The target is a thioredoxin-like fold domain-containing protein from a Chloroflexota bacterium.

Target sequence: MPILDEKTIASLHERLSGRLPGPVELRLYRRPDTGRLALPPGVGCRTCAAAEELAGALVEAASGIISLEVIDVSATPDSPVRDVPTLTVGTPGSEHRIRFQGLPIGYEFAVLLDAVERVSSSDPGLRPEHVEQLSTLPQVTELLVFVTPNCSYCPAASAMANRMALADSNFRSIVVEANEFPELSDQFGVQGVPQTVVNRSAIFVGALPPAAFVERVLQLVGGDRERASPN

Starting nanobody, numbered sequentially: QVQLQESGGGLVQAGGSLRLSCAASGSTSSIIEMGWYRQAPGKEREFVAGIHFLGITNYADSVKGRFTISRDNDTVYLQMNSLKPEDTAVYYCAAMPLFLEDDLGGSEYWGQGTQVTVSS

Folding the sequences together gives this model.
Amino acid sequence: MPILDEKTIASLHERLSGRLPGPVELRLYRRPDTGRLALPPGVGCRTCAAAEELAGALVEAASGIISLEVIDVSATPDSPVRDVPTLTVGTPGSEHRIRFQGLPIGYEFAVLLDAVERVSSSDPGLRPEHVEQLSTLPQVTELLVFVTPNCSYCPAASAMANRMALADSNFRSIVVEANEFPELSDQFGVQGVPQTVVNRSAIFVGALPPAAFVERVLQLVGGDRERASPN
Amino acid sequence: QVQLQESGGGLVQAGGSLRLSCAASGSTSSIIEMGWYRQAPGKEREFVAGIHFLGITNYADSVKGRFTISRDNDTVYLQMNSLKPEDTAVYYCAAMPLFLEDDLGGSEYWGQGTQVTVSS
């Protein structure tokens, strides 16, 4: 049963009312709870049920504007997404370029709401000159942003990465809850959050003001990469 | 607007227990998560425990198994057992809003803090 109380759902509905002009699709990749006593490391999904409840609450609060597709990765061997839970946000029927890997709670729930509102309005909330600069890049750019739910600075990175992915079809944003995916976090040496990884190679740690975040990513993709320092 | 009122701090011997409370009032339907942070002298404020509106709890590694966060409506409790001198700090209640500010700056509500002192 969802634990969202009636006041919280009403607050979500009231806030989202009039702010969602267009339809939004959520896609949840999950693995069912098998009820088995023990699972091998990395096989279970402790947070999939909560992710489904969270996504369902958004559908309920947004009366027919937000839709949800649930994909059981165990029943879908060809799924391009294997890490669970993963919640993606996009327009209906599109490739979703915004992903939340792990349970987006705490500060990251507000980032999820921001992604929903931006997708619905088709307004990434970026400066026009930055949107133009993104459009000149010919290569696909992946932004992997490591966060934790209690990180008050993390939305400055995760929301901005999502907005960049909305603004330009060559950008992908994957917001990763670092504690739920320790092997991936170890792969990139995550010791502090937020940490942003561009194309799985260039890394910077910490929050930046919104315009500086975009400019740092552009520098790392564009050709100033060798002059950018960590952080 | 949300106001947070902490209580329950104090002086306790090592191995003892304390229970902190944080009552939220005002526009509490705009809160997504409540939790506790602490700050020892000369150190940065650090996360201790949080409880999300879905009932999901998170704990810092340093307090797992010893501290328990719980919620009853708009009041959050922190049960602190097996206290150690290194738990000595000012404990702050915090509440996280549902929605981001337009500039993406995090907006938090904080209590004024309550001192917890654990003597050896």
């Amino acid at each position: 049963m969802p634990i969202l109380d009636e006041k919280t759902i009403a607050s979500l509905h009231e806030r989202l009312s009039g702010r969602l002009p267009g339809p939004v699709e959520l896609r949840l990749y999950r693995r069912p709870d098998t009820g088995r006593l023990a699972l091998p490391p990395g096989v279970g999904c402790r947070t999939c049920a909560a992710a489904e409840e969270l996504a369902g609450a958004l559908v309920e609060a947004a009366s027919g504007i937000i839709s949800l597709e649930v994909i059981d990765v165990s029943a879908t061997p060809d799924s391009p997404v294997r890490d669970v839970p993963t919640l993606t946000v996009g327009t209906p029927g599109s490739e979703h370029r915004i992903r939340f890997q792990g349970l987006p709670i705490g500060y990251e729930f507000a980032v999820l709401l921001d992604a929903v509102e931006r997708v619905s309005s088709s307004d990434p909330g970026l400066r026009p000159e930055h949107v133009e600069q993104l459009s000149t890049l010919p290569q696909v750019t992946e932004l992997l942003v490591f966060v934790t739910p209690n990180c008050s600075y993390c939305p400055a990175a995760s929301a901005m990465a999502n907005r960049m992915a909305l603004a330009d079809s060559n950008f992908r944003s994957i917001v990763v809850e670092a504690n739920e995916f320790p092997e991936l976090s170890d792969q990139f040496g995550v010791q502090g959050v937020p940490q942003t990884v561009v194309n799985r190679s260039a890394i910077f740690v910490g929050a930046l003001p919104p315009a500086a975040f975009v400019e740092r990513v552009l520098q790392l993709v564009g050709g100033d990469r060798e002059r950018a320092s960590p952080n | 607007q949300v106001q947070l009122q902490e209580s329950g701090g104090g002086l306790v011997q090592a191995g003892g227990s304390l229970r902190l409370s944080c009552a939220a009032s005002g526009s509490t339907s705009s809160i997504i998560e409540m939790g506790w942070y602490r700050q020892a002298p000369g150190k940065e404020r650090e996360f201790v425990a949080g409880i999300h509106f879905l009932g999901i709890t998170n704990y810092a590694d340093s307090v797992k198994g010893r501290f328990t966060i719980s919620r009853d409506n708009d009041t959050v409790y922190l049960q602190m057992n097996s206290l150690k001198p290194e738990d000595t700090a000012v404990y702050y209640c915090a509440a996280m809003p549902l929605f981001l500010e337009d500039d993406l700056g995090g907006s938090e509500y904080w209590g004024q803090g309550t001192q917890v002192t654990v003597s050896s």

All structures and changes in binding here are predictions, not measurements.

The first design changes the binder's Phe53 to Trp and Leu104 to Ile. Phe53, in CDR2, rests on target Leu4, Thr8 and Phe109, and Leu104, in CDR3, on target Ala159, Met160 and Arg163. In silico, affinity declines relative to the starting nanobody, which remains the current lead. The variant cannot be placed reliably, so neither the larger ring nor the shifted branch can be singled out.

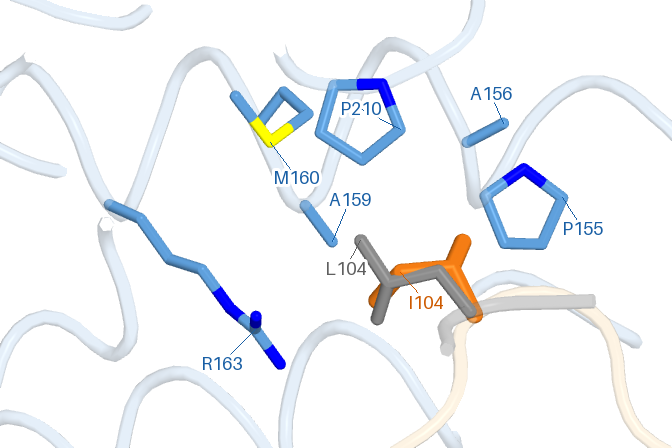
Leu104 to Ile near target Ala159, Met160 and Arg163, with the old side chain gray, the new one orange and target residues blue. Throughout, dashed lines are the polar contacts of just the one model drawn; only those that persist from model to model count as bonds in the text.

The next design combines Phe53 to Met, Leu54 to Phe and Leu100 to Val. Beside Phe53, the binder's Leu54 touches target Ile3 and Leu54, while Leu100 in CDR3 covers target Ala110, Val111, Asp114 and Pro155. Modeling suggests that the binder loses affinity. No dependable pose emerges, though the side chains all stay nonpolar, hinting that shape matters too.

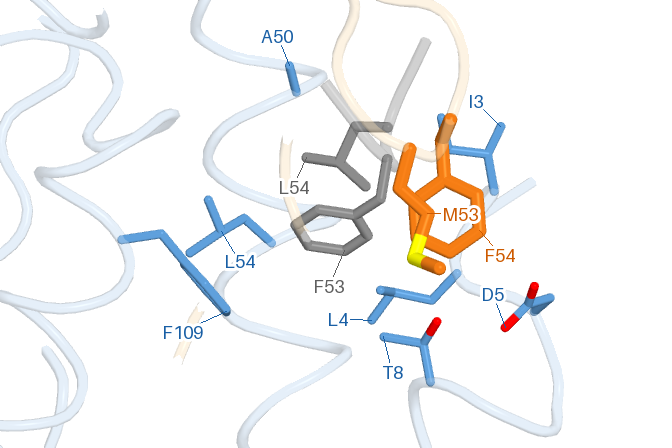
Leu54 to Phe and Phe53 to Met, overlaid on the earlier pose, near target Ile3, Leu4, Thr8 and Phe109.

Leu100 to Val returns with Ile56 to Leu and Phe99 to Val. Ile56, in CDR2, lies against target Leu103 and Ile105, and Phe99, in CDR3, against target Arg15 and Leu113. Binding drops, per the model. The pose is too uncertain to show why.

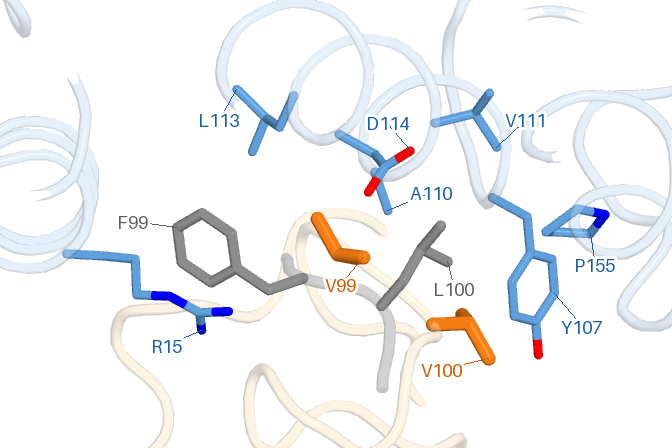
Leu100 to Val and Phe99 to Val, overlaid on the earlier pose, near target Arg15, Ala110 and Leu113.

Asp102 to Met alters a CDR3 residue that only grazes target Arg163. Predicted affinity falls below the current lead's. With no reliable pose, contacts cannot explain this, but the aspartate may offer a favorable charge near the arginine or support the loop's shape.

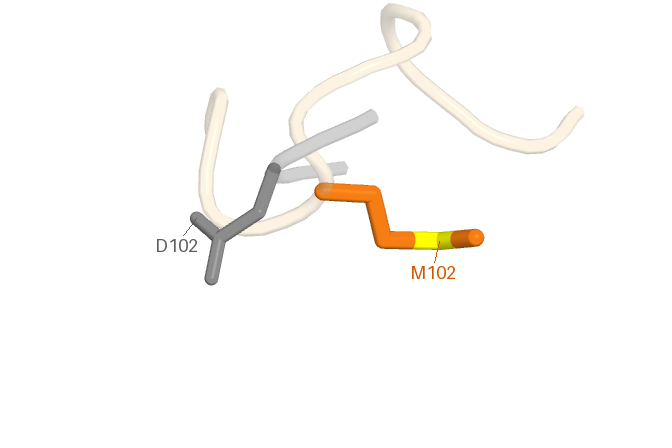
Asp102 to Met, overlaid on the earlier pose, with no target residue close enough to draw.

Leu54 to Ile moves the branch of the side chain touching target Ile3 and Leu54. Modeling suggests that the binder retains its affinity, and the current lead stands. Isoleucine keeps target Leu54 and trades Ile3 for Leu4, apparently an even exchange of hydrophobic contacts.

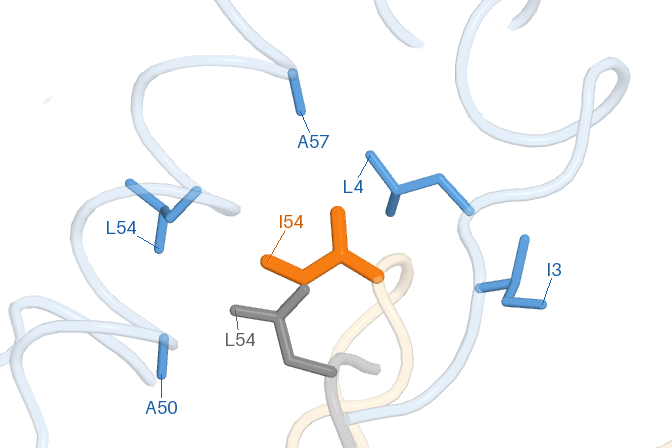
Leu54 to Ile beside target Ile3, Leu4 and Leu54.

Another design joins Ile56 to Val, Leu100 to Glu and Leu104 to Phe, at residues touching target Ile105, Ala110 and Met160, respectively, among others. Modeled binding drops. No trustworthy pose results. A carboxylate on a largely nonpolar patch near target Asp114 is a plausible liability, but the other edits may contribute.

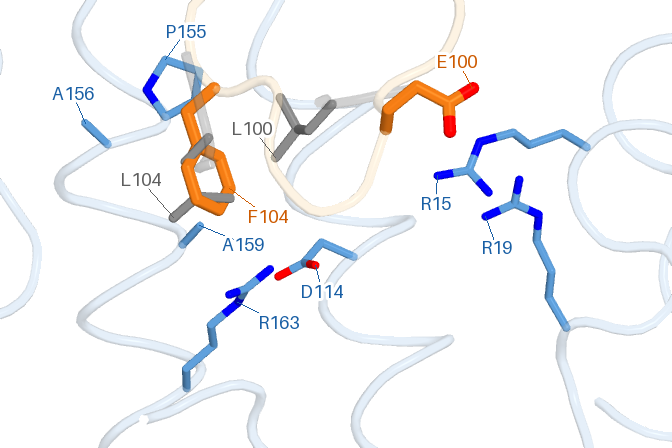
Leu104 to Phe and Leu100 to Glu, with target Asp114, Pro155, Ala159 and Arg163.

Ser29 to Asp comes with Leu98 to Phe and Leu100 to Phe. Ser29, in CDR1, brushes target Ser11; Leu98, in CDR3, meets target Leu12 and Phe109; Leu100 covers the patch around target Ala110. In silico, affinity declines. The added rings might crowd the loop, though the pose is too doubtful to tell.

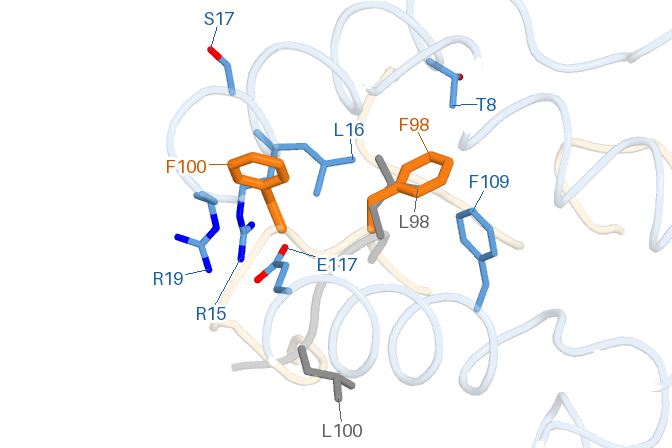
Leu98 to Phe and Leu100 to Phe, overlaid on the earlier pose, with target Arg15 and Phe109.

The next design pairs Phe99 to Gly with Glu108 to Leu. Phe99 leans on target Arg15 and Leu113, and Glu108, in CDR3, touches and hydrogen-bonds to target Tyr107. Modeling suggests a large gain in affinity, and this becomes the current lead. Gly99 hardly reaches the target, while Leu108 lies against the Tyr107 ring. Leu100 loses target Asp114, but Leu104 gains target Ala156, and the backbones of binder Gly106 and Ser107 hydrogen-bond to target Ser152 and Tyr107, respectively. Glycine may let the loop settle, and leucine may suit the ring better than a charge does; their shares are unknown.

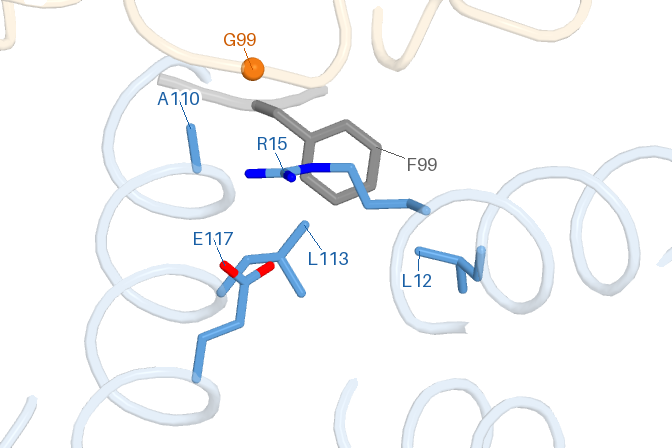
Phe99 to Gly near target Arg15, Ala110 and Leu113.

Phe53 to Trp is now combined with Leu54 to Val and Gly105 to Leu. In the current lead, Phe53 touches target Thr8, Leu12 and Phe109, Leu54 touches target Leu4 and Leu54, and Gly105 in CDR3 skims target Ser152. Binding drops, per the model. Trp53 adds target Ser11 and Leu105 reaches target Tyr153, but Val54 makes only glancing contact and the binder's Ser107 loses its hydrogen bond. Those losses may outweigh the additions.

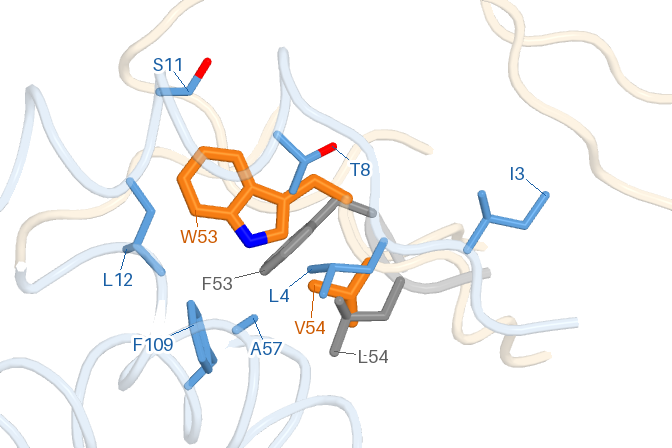
Phe53 to Trp and Leu54 to Val, with target Leu4, Thr8, Leu12 and Phe109.

His52 to Phe edits a CDR2 residue resting on target Ile105. In silico, affinity improves greatly, making this the current lead. Phe52 contacts target Leu54, Ile105, Gly106 and Phe109, and the binder's Glu33 gains a hydrogen bond to target Asn150. This edit alone earns the credit, probably because a larger, nonpolar ring fills the hydrophobic site better than histidine.

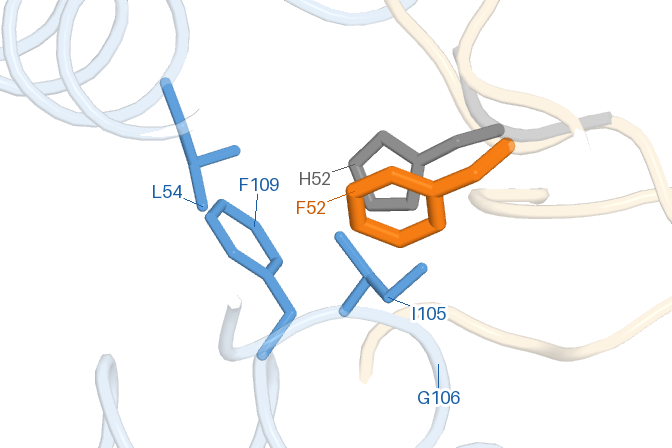
His52 to Phe among target Leu54, Ile105, Gly106 and Phe109.

Met96 to Leu and Glu101 to Gly both fall in CDR3. Met96 sits against target Gly106 and Tyr107, while Glu101 has no lasting contact. Modeling suggests that affinity is retained, and neither edit is kept. Leu96 makes the same contacts and Gly101 makes none, which may explain the tie, although the hydrogen bonds from binder Glu33 and Ser107 disappear.

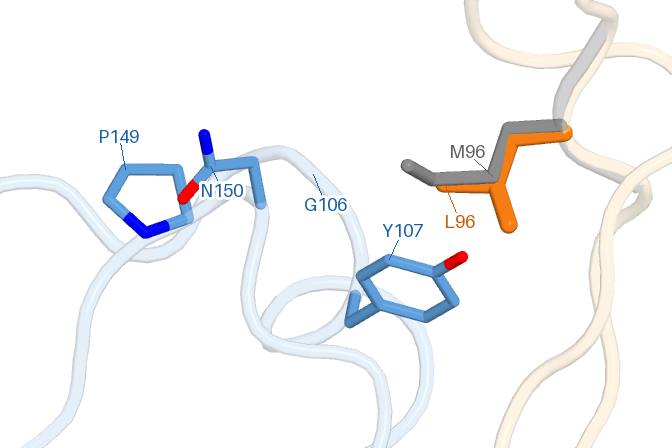
Met96 to Leu beside target Gly106 and Tyr107.

Ser29 to Lys and Gly106 to Ser alter binder residues whose backbones hydrogen-bond to target Ser11 and Ser152, respectively. Modeled binding holds steady, so the current lead stays. Lys29 preserves its bond, which needs no particular side chain, while Ser106 trades its bond for contact with target Tyr107. Gains and losses elsewhere seem to cancel.

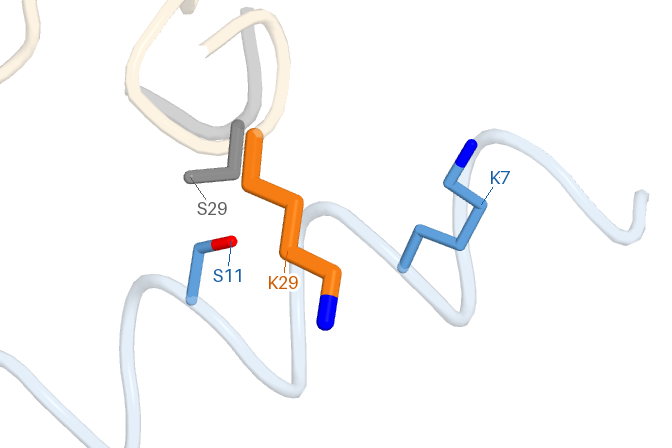
Ser29 to Lys near target Lys7 and Ser11.

Glu101 to Gly returns with Leu98 to Gln and Gly105 to Val. Glu101 has no steady partner, Leu98 touches target Leu12, Arg15, Phe109 and Leu113, and Gly105 skims target Ser152. Predicted affinity improves, and all three edits enter the current lead. Gln98 keeps target Leu12 and hydrogen-bonds to Ser11 and, through a backbone interaction, Arg15. Val105 meets target Tyr153, Phe53 gains target Ile9, and Gly101 remains free. Glutamine may suit this partly polar helix face, and valine the tyrosine ring, but neither is tested alone.

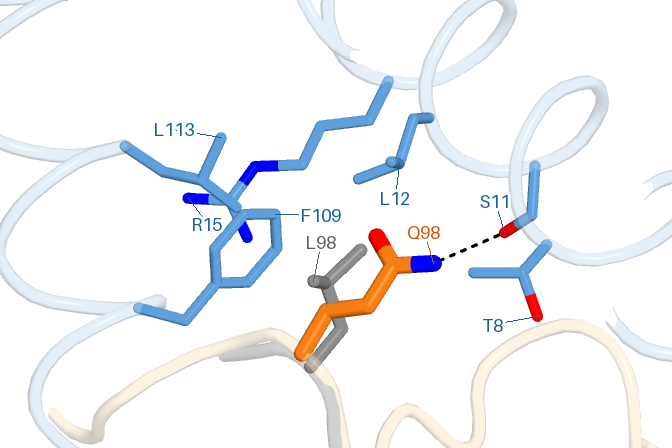
Leu98 to Gln, with target Ser11, Leu12 and Arg15.

The next design makes Thr28 to Ser and Ile32 to Tyr in CDR1, plus Gly99 to Asp. Thr28 hydrogen-bonds to target Lys7, Ile32 touches target Phe109, and Gly99 grazes target Arg15. Modeling suggests a large loss of affinity. Asp99 forms salt bridges with target Arg15 and Arg19, but the pose shifts, Ser28 loses the Lys7 bond, and both Tyr32 and Phe52 lack contact with target Phe109. The charge pairs apparently cannot repay that disruption.

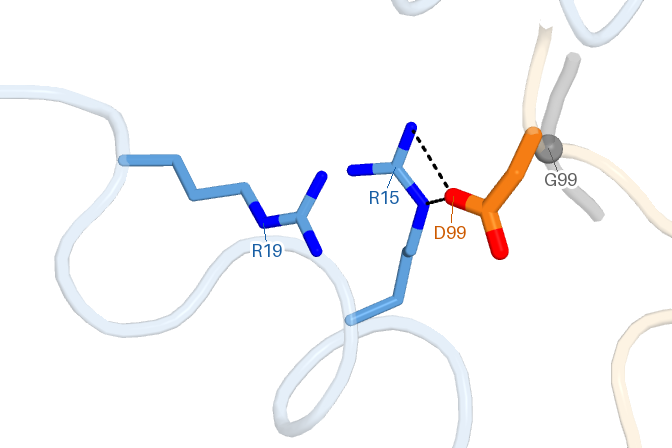
Gly99 to Asp with target Arg15 and Arg19.

Ile56 to Phe is paired with Val105 to Phe. Ile56 nestles against target Ala50, Leu103 and Ile105, and Val105 against target Tyr153. Binding drops, per the model. Phe105 extends to target Ala156 and Ala207, but Phe56 exchanges target Leu103 and Ile105 for Glu53, and neighboring Phe53 loses target Leu54 and Ala57. The ring at position 56 may be too bulky.

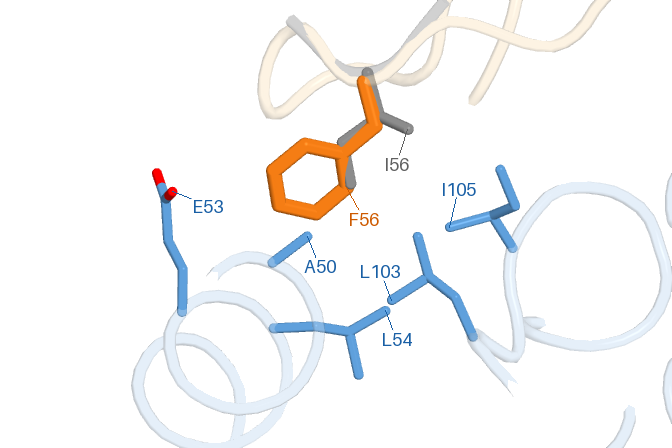
Ile56 to Phe, with target Ala50, Glu53, Leu103 and Ile105.

The best design overall carries His52 to Phe, Leu98 to Gln, Phe99 to Gly, Glu101 to Gly, Gly105 to Val and Glu108 to Leu. It is predicted to bind far better than the start, with a confidently modeled interface.

Final sequence: QVQLQESGGGLVQAGGSLRLSCAASGSTSSIIEMGWYRQAPGKEREFVAGIFFLGITNYADSVKGRFTISRDNDTVYLQMNSLKPEDTAVYYCAAMPQGLGDDLVGSLYWGQGTQVTVSS

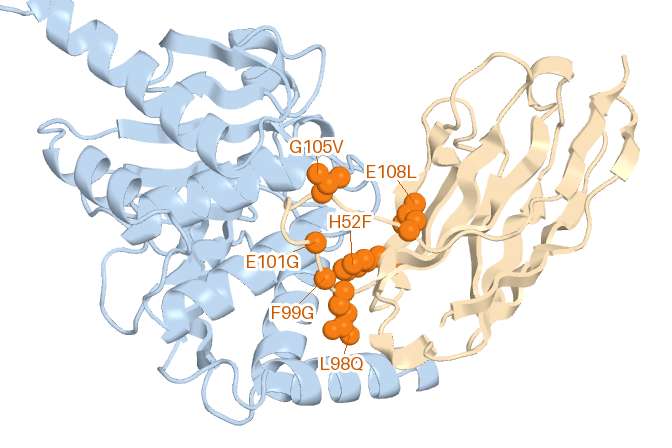
The final complex, with the target pale blue, the binder pale orange and side chains that differ from the start as orange spheres.

The predictions favor a hydrophobic CDR2, most clearly Phe52 against target Ile105 and Phe109. Around it sit Phe53 on the target's first helix, Ile56 on target Leu103 and Ile105, and leucine at binder position 54, where isoleucine also serves. In CDR3, they favor Leu100 on target Ala110 and Pro155, Leu104 by target Met160, Val105 on target Tyr153, and Met96 and Leu108 on target Tyr107, together with polar Gln98 and flexible Gly99. Polar contacts complete the modeled interface: binder Thr28 and Asp74 with target Lys7, Arg71 with target Asp5, and Glu33 and Asn58 with target Asn150.

The predictions argue against replacing Asp102 with methionine. More tentatively, since these edits come in groups, they discourage changing binder Phe53, Ile56, Leu100 or Leu104, enlarging Ile32, or adding salt bridges at the expense of the contacts around target Phe109.